# Designing a minibinder against a Vibrio nucleotidyl transferase domain

A strand phenylalanine, with another phenylalanine and a tyrosine on the helix just beyond it, marked out this site on a polymerase nucleotidyl transferase domain-containing protein from Vibrio. The binder was a miniprotein of 76 residues. All structures and outcomes here were computed from models of the interface rather than measured.

Target sequence: MNMIELREKDLLAITELAQKHLVKGTELWAYGSRVKGTALDTSDLDLVMFTPEGEVNDLPEFLSALQHSNIPIFVQIFDWNYLPQAFKDNFQLKNERLLVV

Starting binder: MKYEIIIIVGNKELRLSQKEVDRIVRRLDEGEPSQYLFEYKGKPSNILFVLENDKVAIYLSKKYPDIKEVIFRPKQ

A model of the two together, with the target as the first chain:
């Protein structure tokens, strides 16, 4: 059961790339229209990335892999550690975990 | 109003296309962070744009000594 408005094949493609590029234990969490129930098929998929303590992810490399894939929507991923507190407060109101690497 | 975004790398300017600038501005107007993916010395890099205290804050995912400035301003 997918509580995030996202096509199953896109979820699978994102998951495969995440497993290839991100450190094990990394989590991707969705927010925005695809969690609020207001998404269009063309809406961005907005994600926040949580990297395990003591680990490092190359987020631009992962974003580049997504951009060069067959996934037909823009996937926006923001590193939790670089987000302002006002955003973090709003994020915590409505979110859903998309995957764990 | 149209904006321009320019990344200063050493003594060179990298100008974002108007399409990409417009996308960034639209997301910022909606109160959402936005990012721009670009290549720096053969490797993917990104810039994060976010509103903080009614001003645009700009963060780089990595520190690169040759990137001196990212300019975000109205077009003349």
């Amino acid at each position: 059961m997918n509580m995030i408005e996202l096509r199953e094949k896109d979820l699978l493609a994102i998951t495969e790339l995440a497993q290839k590029h991100l450190v094990k234990g990394t989590e991707l969490w969705a927010y925005g229209s695809r969690v609020k129930g207001t998404a269009l098929d063309t809406s961005d998929l907005d994600l926040v990335m949580f990297t395990p303590e003591g680990e490092v992810n190359d987020l631009p490399e992962f974003l580049s892999a997504l951009q060069h894939s067959n996934i037909p929507i823009f996937v926006q991923i923001f590193d939790w550690n670089y987000l302002p507190q006002a955003f973090k407060d709003n994020f915590q109101l409505k979110n859903e975990r998309l995957l764990v690497v | 109003m149209k904006y321009e975004i320019i990344i200063i790398v050493g003594n060179k300017e990298l100008r974002l296309s108007q399409k990409e600038v417009d996308r960034i501005v639209r997301r910022l107007d909606e109160g959402e962070p936005s990012q721009y993916l670009f290549e720096y010395k053969g490797k993917p890099s990104n810039i994060l744009f976010v509103l903080e205290n009614d001003k645009v804050a700009i963060y780089l995912s990595k520190k690169y000594p040759d990137i001196k400035e990212v300019i975000f301003r109205p077009k003349q």

In the starting model, binder P33, Q35 and L48 surrounded target F78, while binder L37, P44 and N46 lay against the target helix carrying P60. Binder R27 formed salt bridges with target D44 and D46. Each mutant was built from and compared with the current lead, initially this design. Mutations always refer to the binder.

## 1. R23N

R23N was predicted to be tolerated. The arginine, in the binder's first helix, had only grazed target Q76, and the shorter asparagine made no lasting contact. There had apparently been little to lose, and the starting design remained the lead.

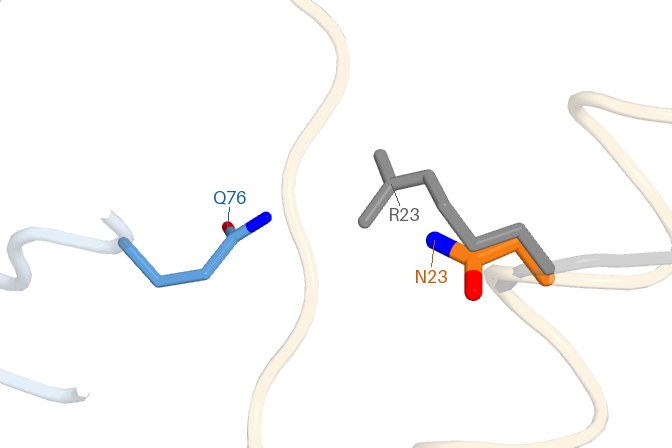
R23N beside target Q76, with the old side chain in gray, the new one in orange and target residues in blue. These views use one predicted model apiece and draw its polar contacts as dashes; a bond that most other predictions lack is treated as absent in the text.

## 2. P33M/S34I

P33M/S34I was inferior by the score. The loop proline had rested against target F78, L83 and F87. Methionine kept those contacts, added target P84 and made a backbone hydrogen bond to target Q76, which the isoleucine also touched. However, binder P44 lost target E61 and binder L48 lost target Y82, so the bulkier pair may have shifted the fit elsewhere.

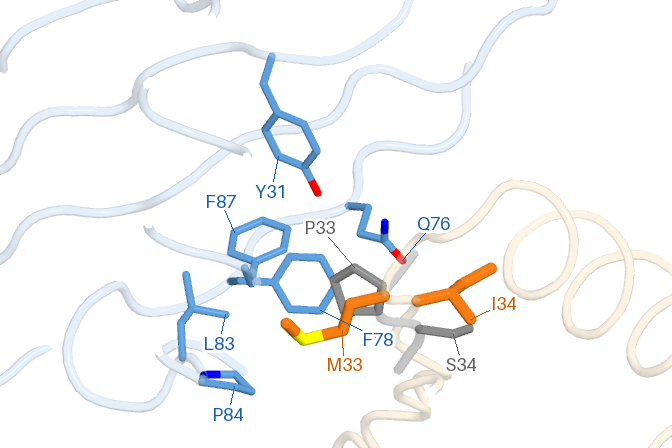
P33M/S34I with target Q76, F78, L83, P84 and F87.

## 3. Y59K

Y59K was predicted to improve binding. The tyrosine, on the binder's fifth strand, had no stable partner on the target, whereas lysine hydrogen-bonded to the backbone of target Y82. A long, flexible side chain ending in an amine is suited to reaching a backbone carbonyl, which may explain the gain. This mutant became the current lead.

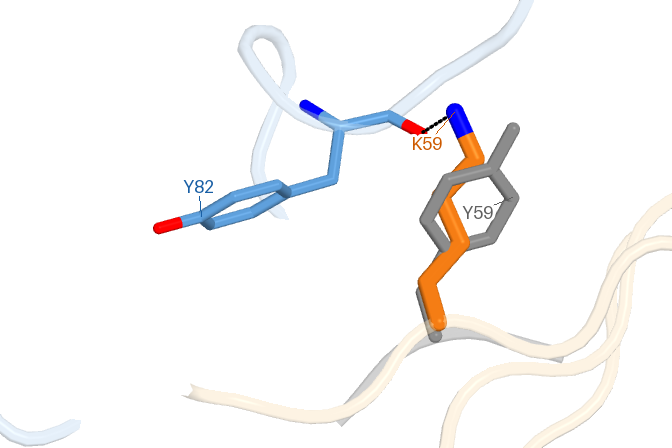
Y59K with target Y82.

## 4. Q35T/K63E

The score was essentially unchanged by Q35T/K63E. Threonine, on the third strand, still lay against target F78 but lacked the glutamine's hydrogen bond to the backbone of target I77. A new bond from binder S34 to target Q76 may have compensated. Neither side chain at binder position 63 engaged the target consistently, and the pair was not kept.

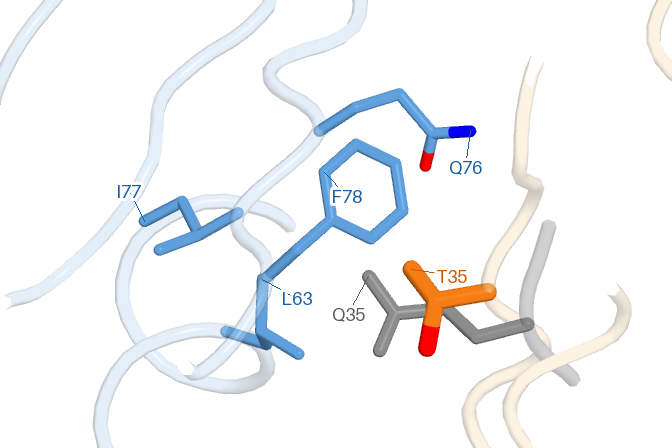
Q35T with target L63, Q76, I77 and F78.

## 5. E32M/L37F

E32M/L37F was predicted to impair binding. Methionine contacted target Y31 and D46, where the loop glutamate had made only glancing contacts. Phenylalanine extended the leucine's footprint from target P60 and L63 to S64 and Q67. Yet binder Q35 lost its bond to target I77, and binder N46 left target P60. The ring may have crowded the helix, although the two mutations could not be separated.

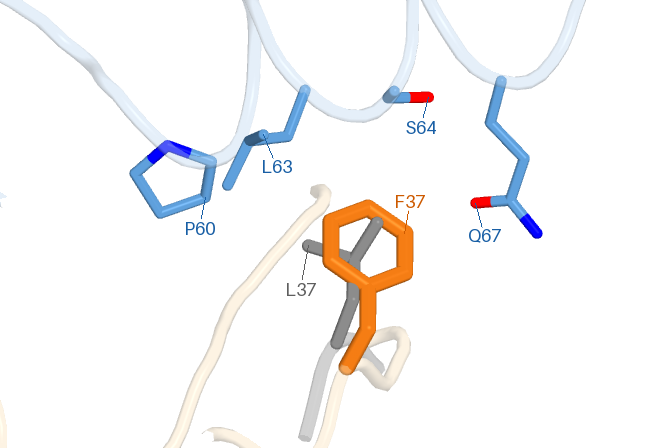
L37F with target P60, L63, S64 and Q67.

## 6. Q35T

On its own, Q35T made no appreciable difference to the score and was not adopted. The glutamine's contacts with target I77 and F78 gave way to a backbone hydrogen bond with target Q76, and binder L37 reached target Q67. The two ways of meeting the target strand appeared roughly equivalent.

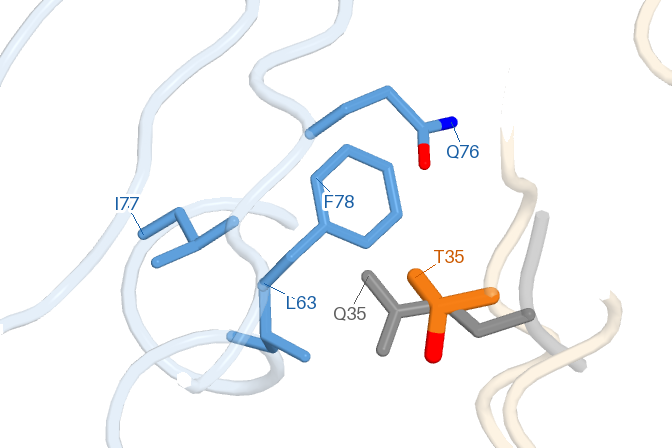
Q35T with target L63, Q76, I77 and F78.

## 7. P33E/L37I/Y64N

P33E/L37I/Y64N was predicted to be severely damaging. The mutant could not be placed reliably on the target, so its contacts were unknown. A charged glutamate was a plausible liability where proline had met target F78, L83 and F87. Branching at position 37 or removal of the loop tyrosine could also have contributed.

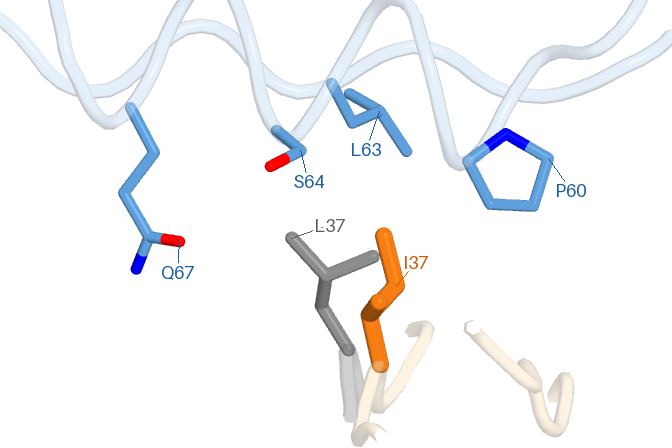
L37I, laid onto the earlier design's pose, with target P60, L63, S64 and Q67.

## 8. P33V/S34E/Q35R

Predicted binding was greatly impaired by P33V/S34E/Q35R, and the model gave no trustworthy binding arrangement. The mutations removed the proline and put two charges into the stretch facing target F78. Shedding water from charged groups near an aromatic ring can be costly, but no single mutation could be blamed.

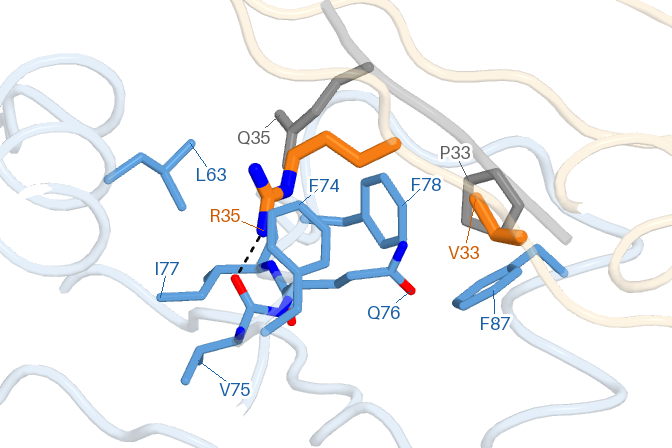
P33V and Q35R with target Q76, I77, F78 and F87.

## 9. S45Y/N46D

S45Y/N46D was predicted to be tolerated, leaving the lead unchanged. On the fourth strand, tyrosine merely brushed target P60, as serine had, and aspartate sat against it like the similarly shaped asparagine. Binder R23 gained a salt bridge to target D44, perhaps offsetting the contacts that binder L48 and K59 lost with target Y82.

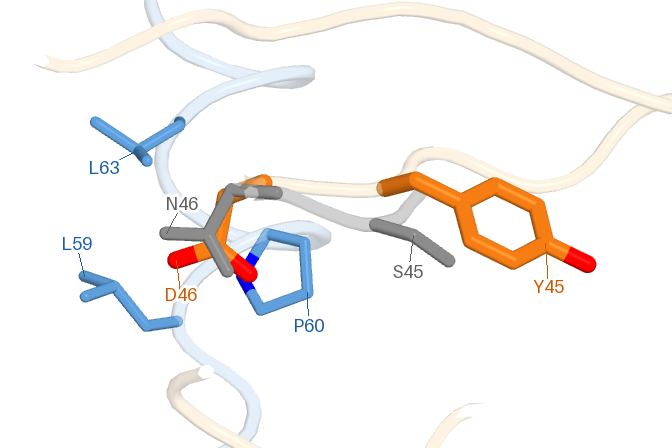
S45Y/N46D with target L59, P60 and L63.

## 10. S45Y

S45Y alone also scored level with the current lead and was set aside. Despite its size, the ring made no more contact with target P60 than serine had. Neighbouring side chains on a strand point to opposite faces, so it probably projected away from the surface used by binder N46.

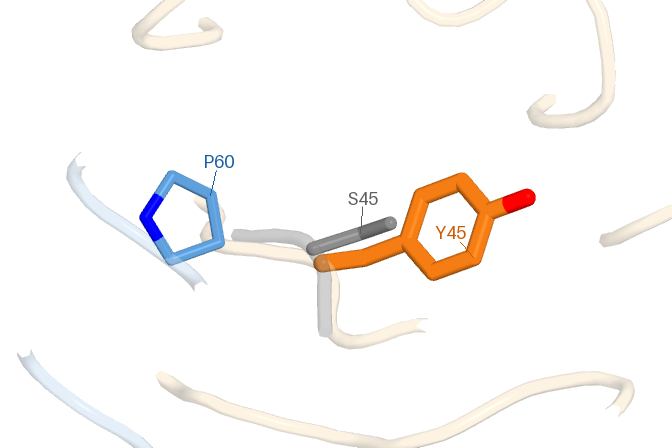
S45Y with target P60.

## 11. L37Y

L37Y was predicted to be damaging. Tyrosine kept target L63, reached Q67 and hydrogen-bonded to S64, but gave up the leucine's contact with target P60. Binder P44 also lost target E61. Together with the phenylalanine mutant, this suggested that an aromatic ring fitted this helix less well than leucine, even with an extra hydrogen bond.

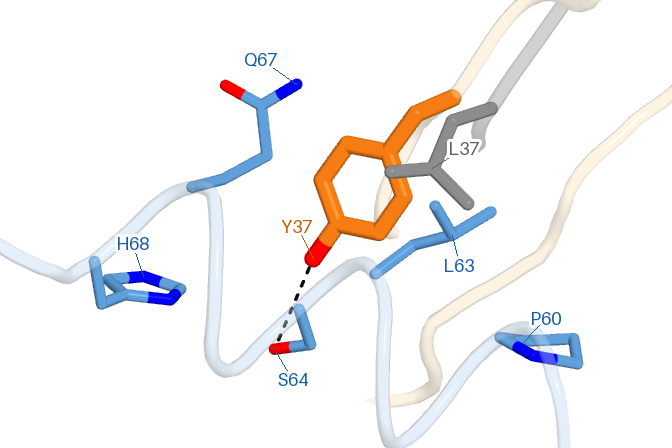
L37Y with target P60, L63, S64, Q67 and H68.

## 12. S34K/N46H

By the score, S34K/N46H was markedly inferior. Lysine only skimmed target Q76 and F78, while histidine added target L59 to the asparagine's contact with P60. Binder K59 lost its bond to target Y82, but that had also happened in mutant 9 without penalty. The contacts did not explain so large a drop.

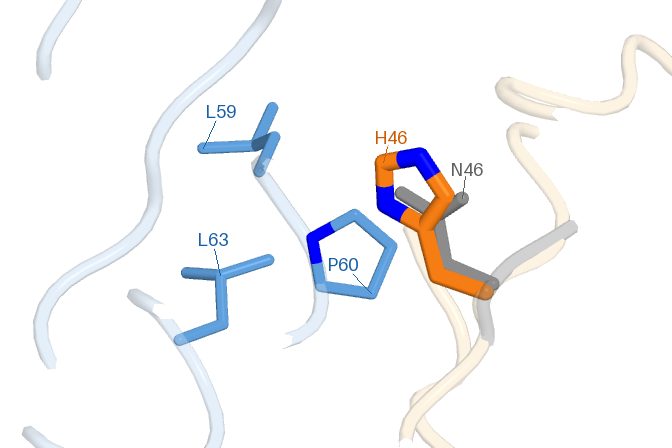
N46H with target L59, P60 and L63.

## 13. P33V

P33V by itself was predicted to impair binding. Valine touched the same target residues as proline, F78, L83 and F87, yet binder P44, E52 and K59 lost their contacts with target E61, P84 and Y82, respectively. Proline restricts the backbone and may have held the loop in a useful shape, an inference consistent with all the mutants that replaced it.

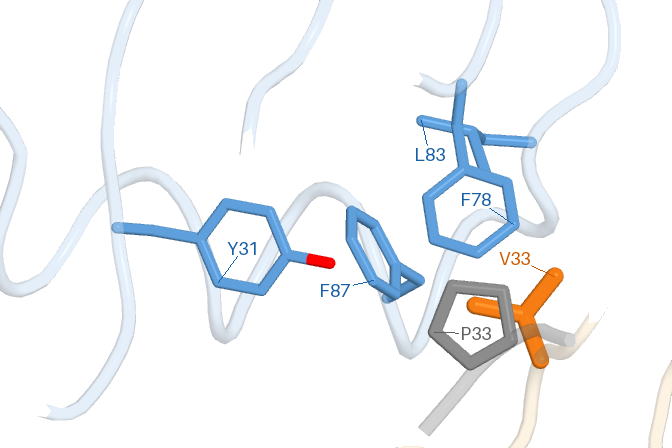
P33V with target Y31, F78, L83 and F87.

## 14. Q35T/L60I/Y64Q

Q35T/L60I/Y64Q was superior by the score and became the current lead. Threonine again made a backbone hydrogen bond to target Q76. In the loop after the fifth strand, isoleucine stayed clear of the target and glutamine just reached target P60. Binder L37 gained target Q67 and binder N46 gained target L63, although binder K59 lost its hydrogen bond to target Y82.

Since Q35T alone had been neutral, the gain probably depended on at least one loop mutation, perhaps through a subtle change in how the binder sat.

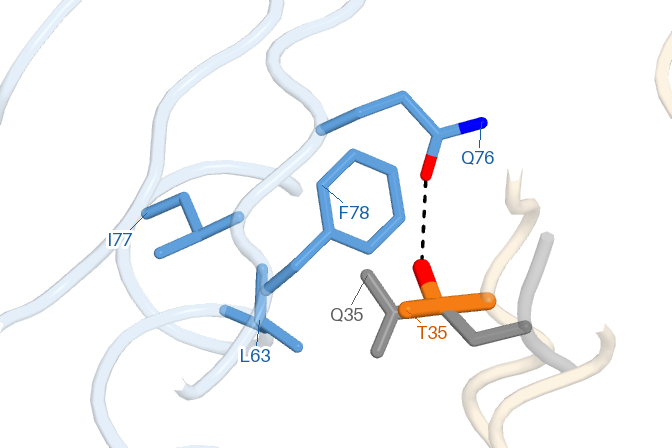
Q35T with target L63, Q76, I77 and F78.

## 15. L48K/K63R

A large impairment of binding was predicted for L48K/K63R. Binder L48, on the fourth strand, had nestled against target F78 and Y82, and binder K63 had lain against target V56. Neither replacement held a contact, and the binder moved to a different pose. A charge facing two aromatic rings was the likelier cause, though it was not tested alone.

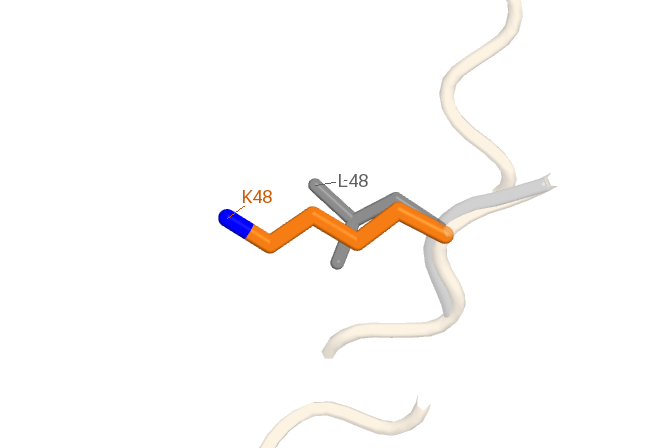
L48K, with the old binder laid onto the new pose and no target residue close enough to draw.

## 16. R23L/N46Q/L48P

R23L/N46Q/L48P was far inferior by the score, and no dependable pose emerged. Proline lacks the amide hydrogen used in strand pairing, so it could have distorted the fourth strand while removing the leucine that met target F78 and Y82. The effects of lengthening binder N46 and replacing the peripheral R23 remained unresolved.

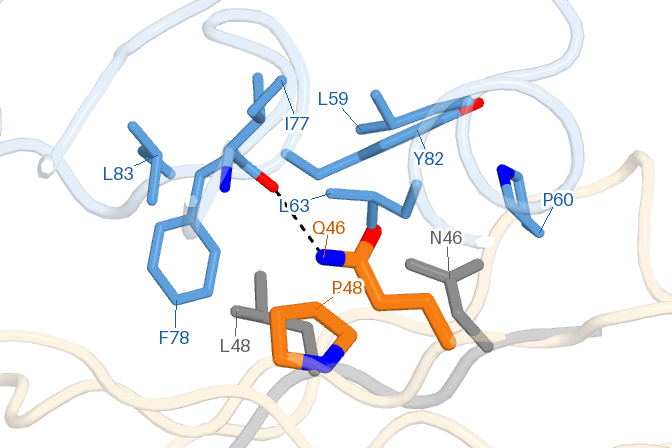
N46Q and L48P with target P60, L63, F78 and Y82.

## 17. R27N/E32M/N46D

R27N/E32M/N46D was predicted to be highly damaging. Asparagine lost the helix arginine's salt bridges to target D44 and D46 and scarcely reached target Q76. Methionine traded a hydrogen bond to target Y31 for nonpolar contact, and the new aspartate kept target P60 but lost L63. As N46D had been tolerated in mutant 9, the missing salt bridges were the leading suspect, although E32M had also appeared in an inferior mutant.

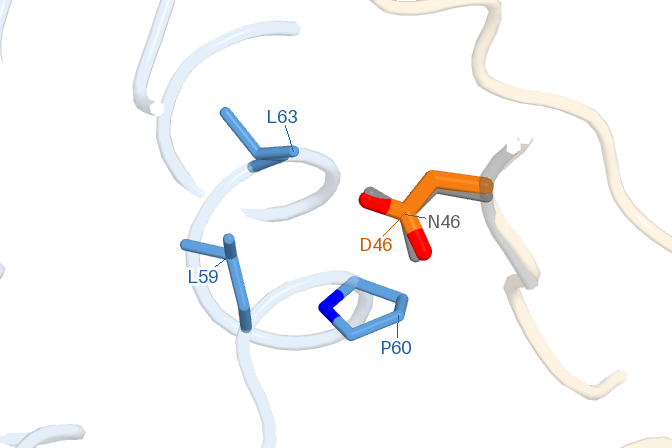
N46D with target L59, P60 and L63.

## 18. L37I/L48A

L37I/L48A was predicted to impair binding sharply. Of target P60, L63, S64 and Q67, isoleucine retained only L63, while alanine kept target F78 but lost Y82. Both replacements were nonpolar, suggesting that shape and reach mattered as well as hydrophobicity. Their individual costs were unknown.

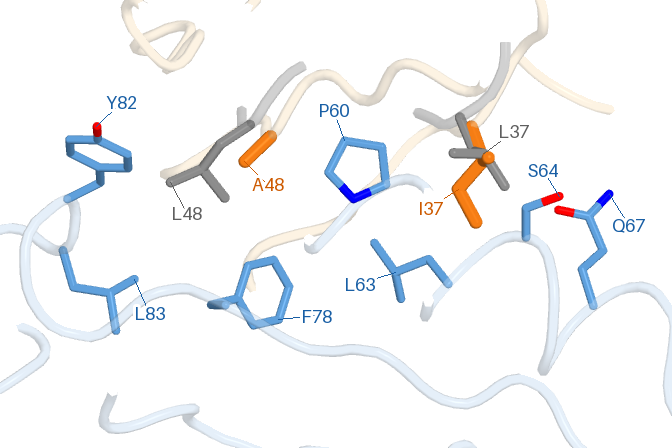
L37I/L48A with target P60, L63, S64, Q67, F78 and Y82.

## 19. K12E/L51I

K12E/L51I was predicted to be advantageous and became the current lead. Position 12, on the second strand, had no lasting target contact with either charge, and position 51 only grazed target P84 before and after. The contacts did not account for the gain, although isoleucine's preference for strands might have steadied the fold.

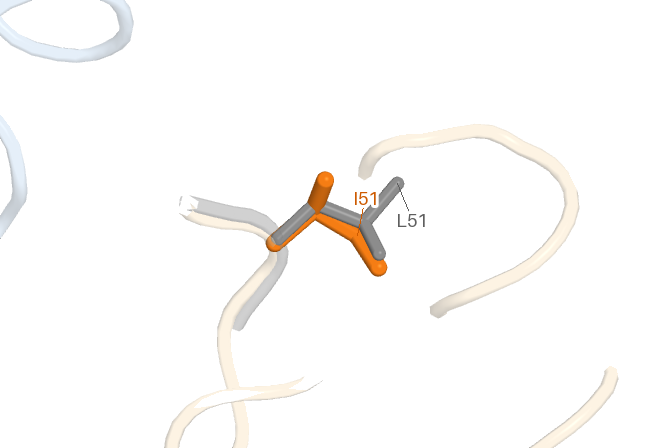
L51I, with no target residue close enough to draw.

## The final design

The best design carried K12E/Q35T/L51I/Y59K/L60I/Y64Q. It was far superior to the start by the score, and its interface was predicted with confidence.

Final binder: MKYEIIIIVGNEELRLSQKEVDRIVRRLDEGEPSTYLFEYKGKPSNILFVIENDKVAIKISKKQPDIKEVIFRPKQ

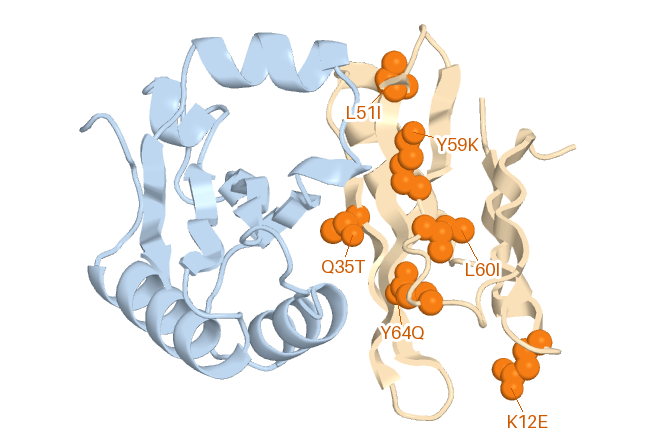
The final complex, with the target in pale blue, the binder in pale orange and side chains differing from the start as orange spheres.

## What the target wanted from a binder

The predictions favored nonpolar cover for the aromatic patch, with binder P33 against target F78, L83 and F87, and binder L48 against target F78 and Y82. Along the target helix from P60 to Q67, they favored leucine at binder position 37, flanked by P44 and a compact residue such as N46. Single mutations supported the choices at 33 and 37, while the case for L48 rested on combined mutants.

Around this core, the preferred models paired binder R27 with target D44 and D46, joined there by R23 at D44. Lysine was favored over tyrosine at binder position 59, where it finally lay against target Y82. Binder position 35 accepted glutamine or threonine, and 23 and 45 tolerated the changes tried singly.

The predictions argued against replacing binder P33, putting an aromatic ring at 37, shrinking or charging 48, introducing proline into that strand, and removing R27. Extra contacts at a mutated residue were a poor guide. The favored designs preserved the central side chains and changed those around them.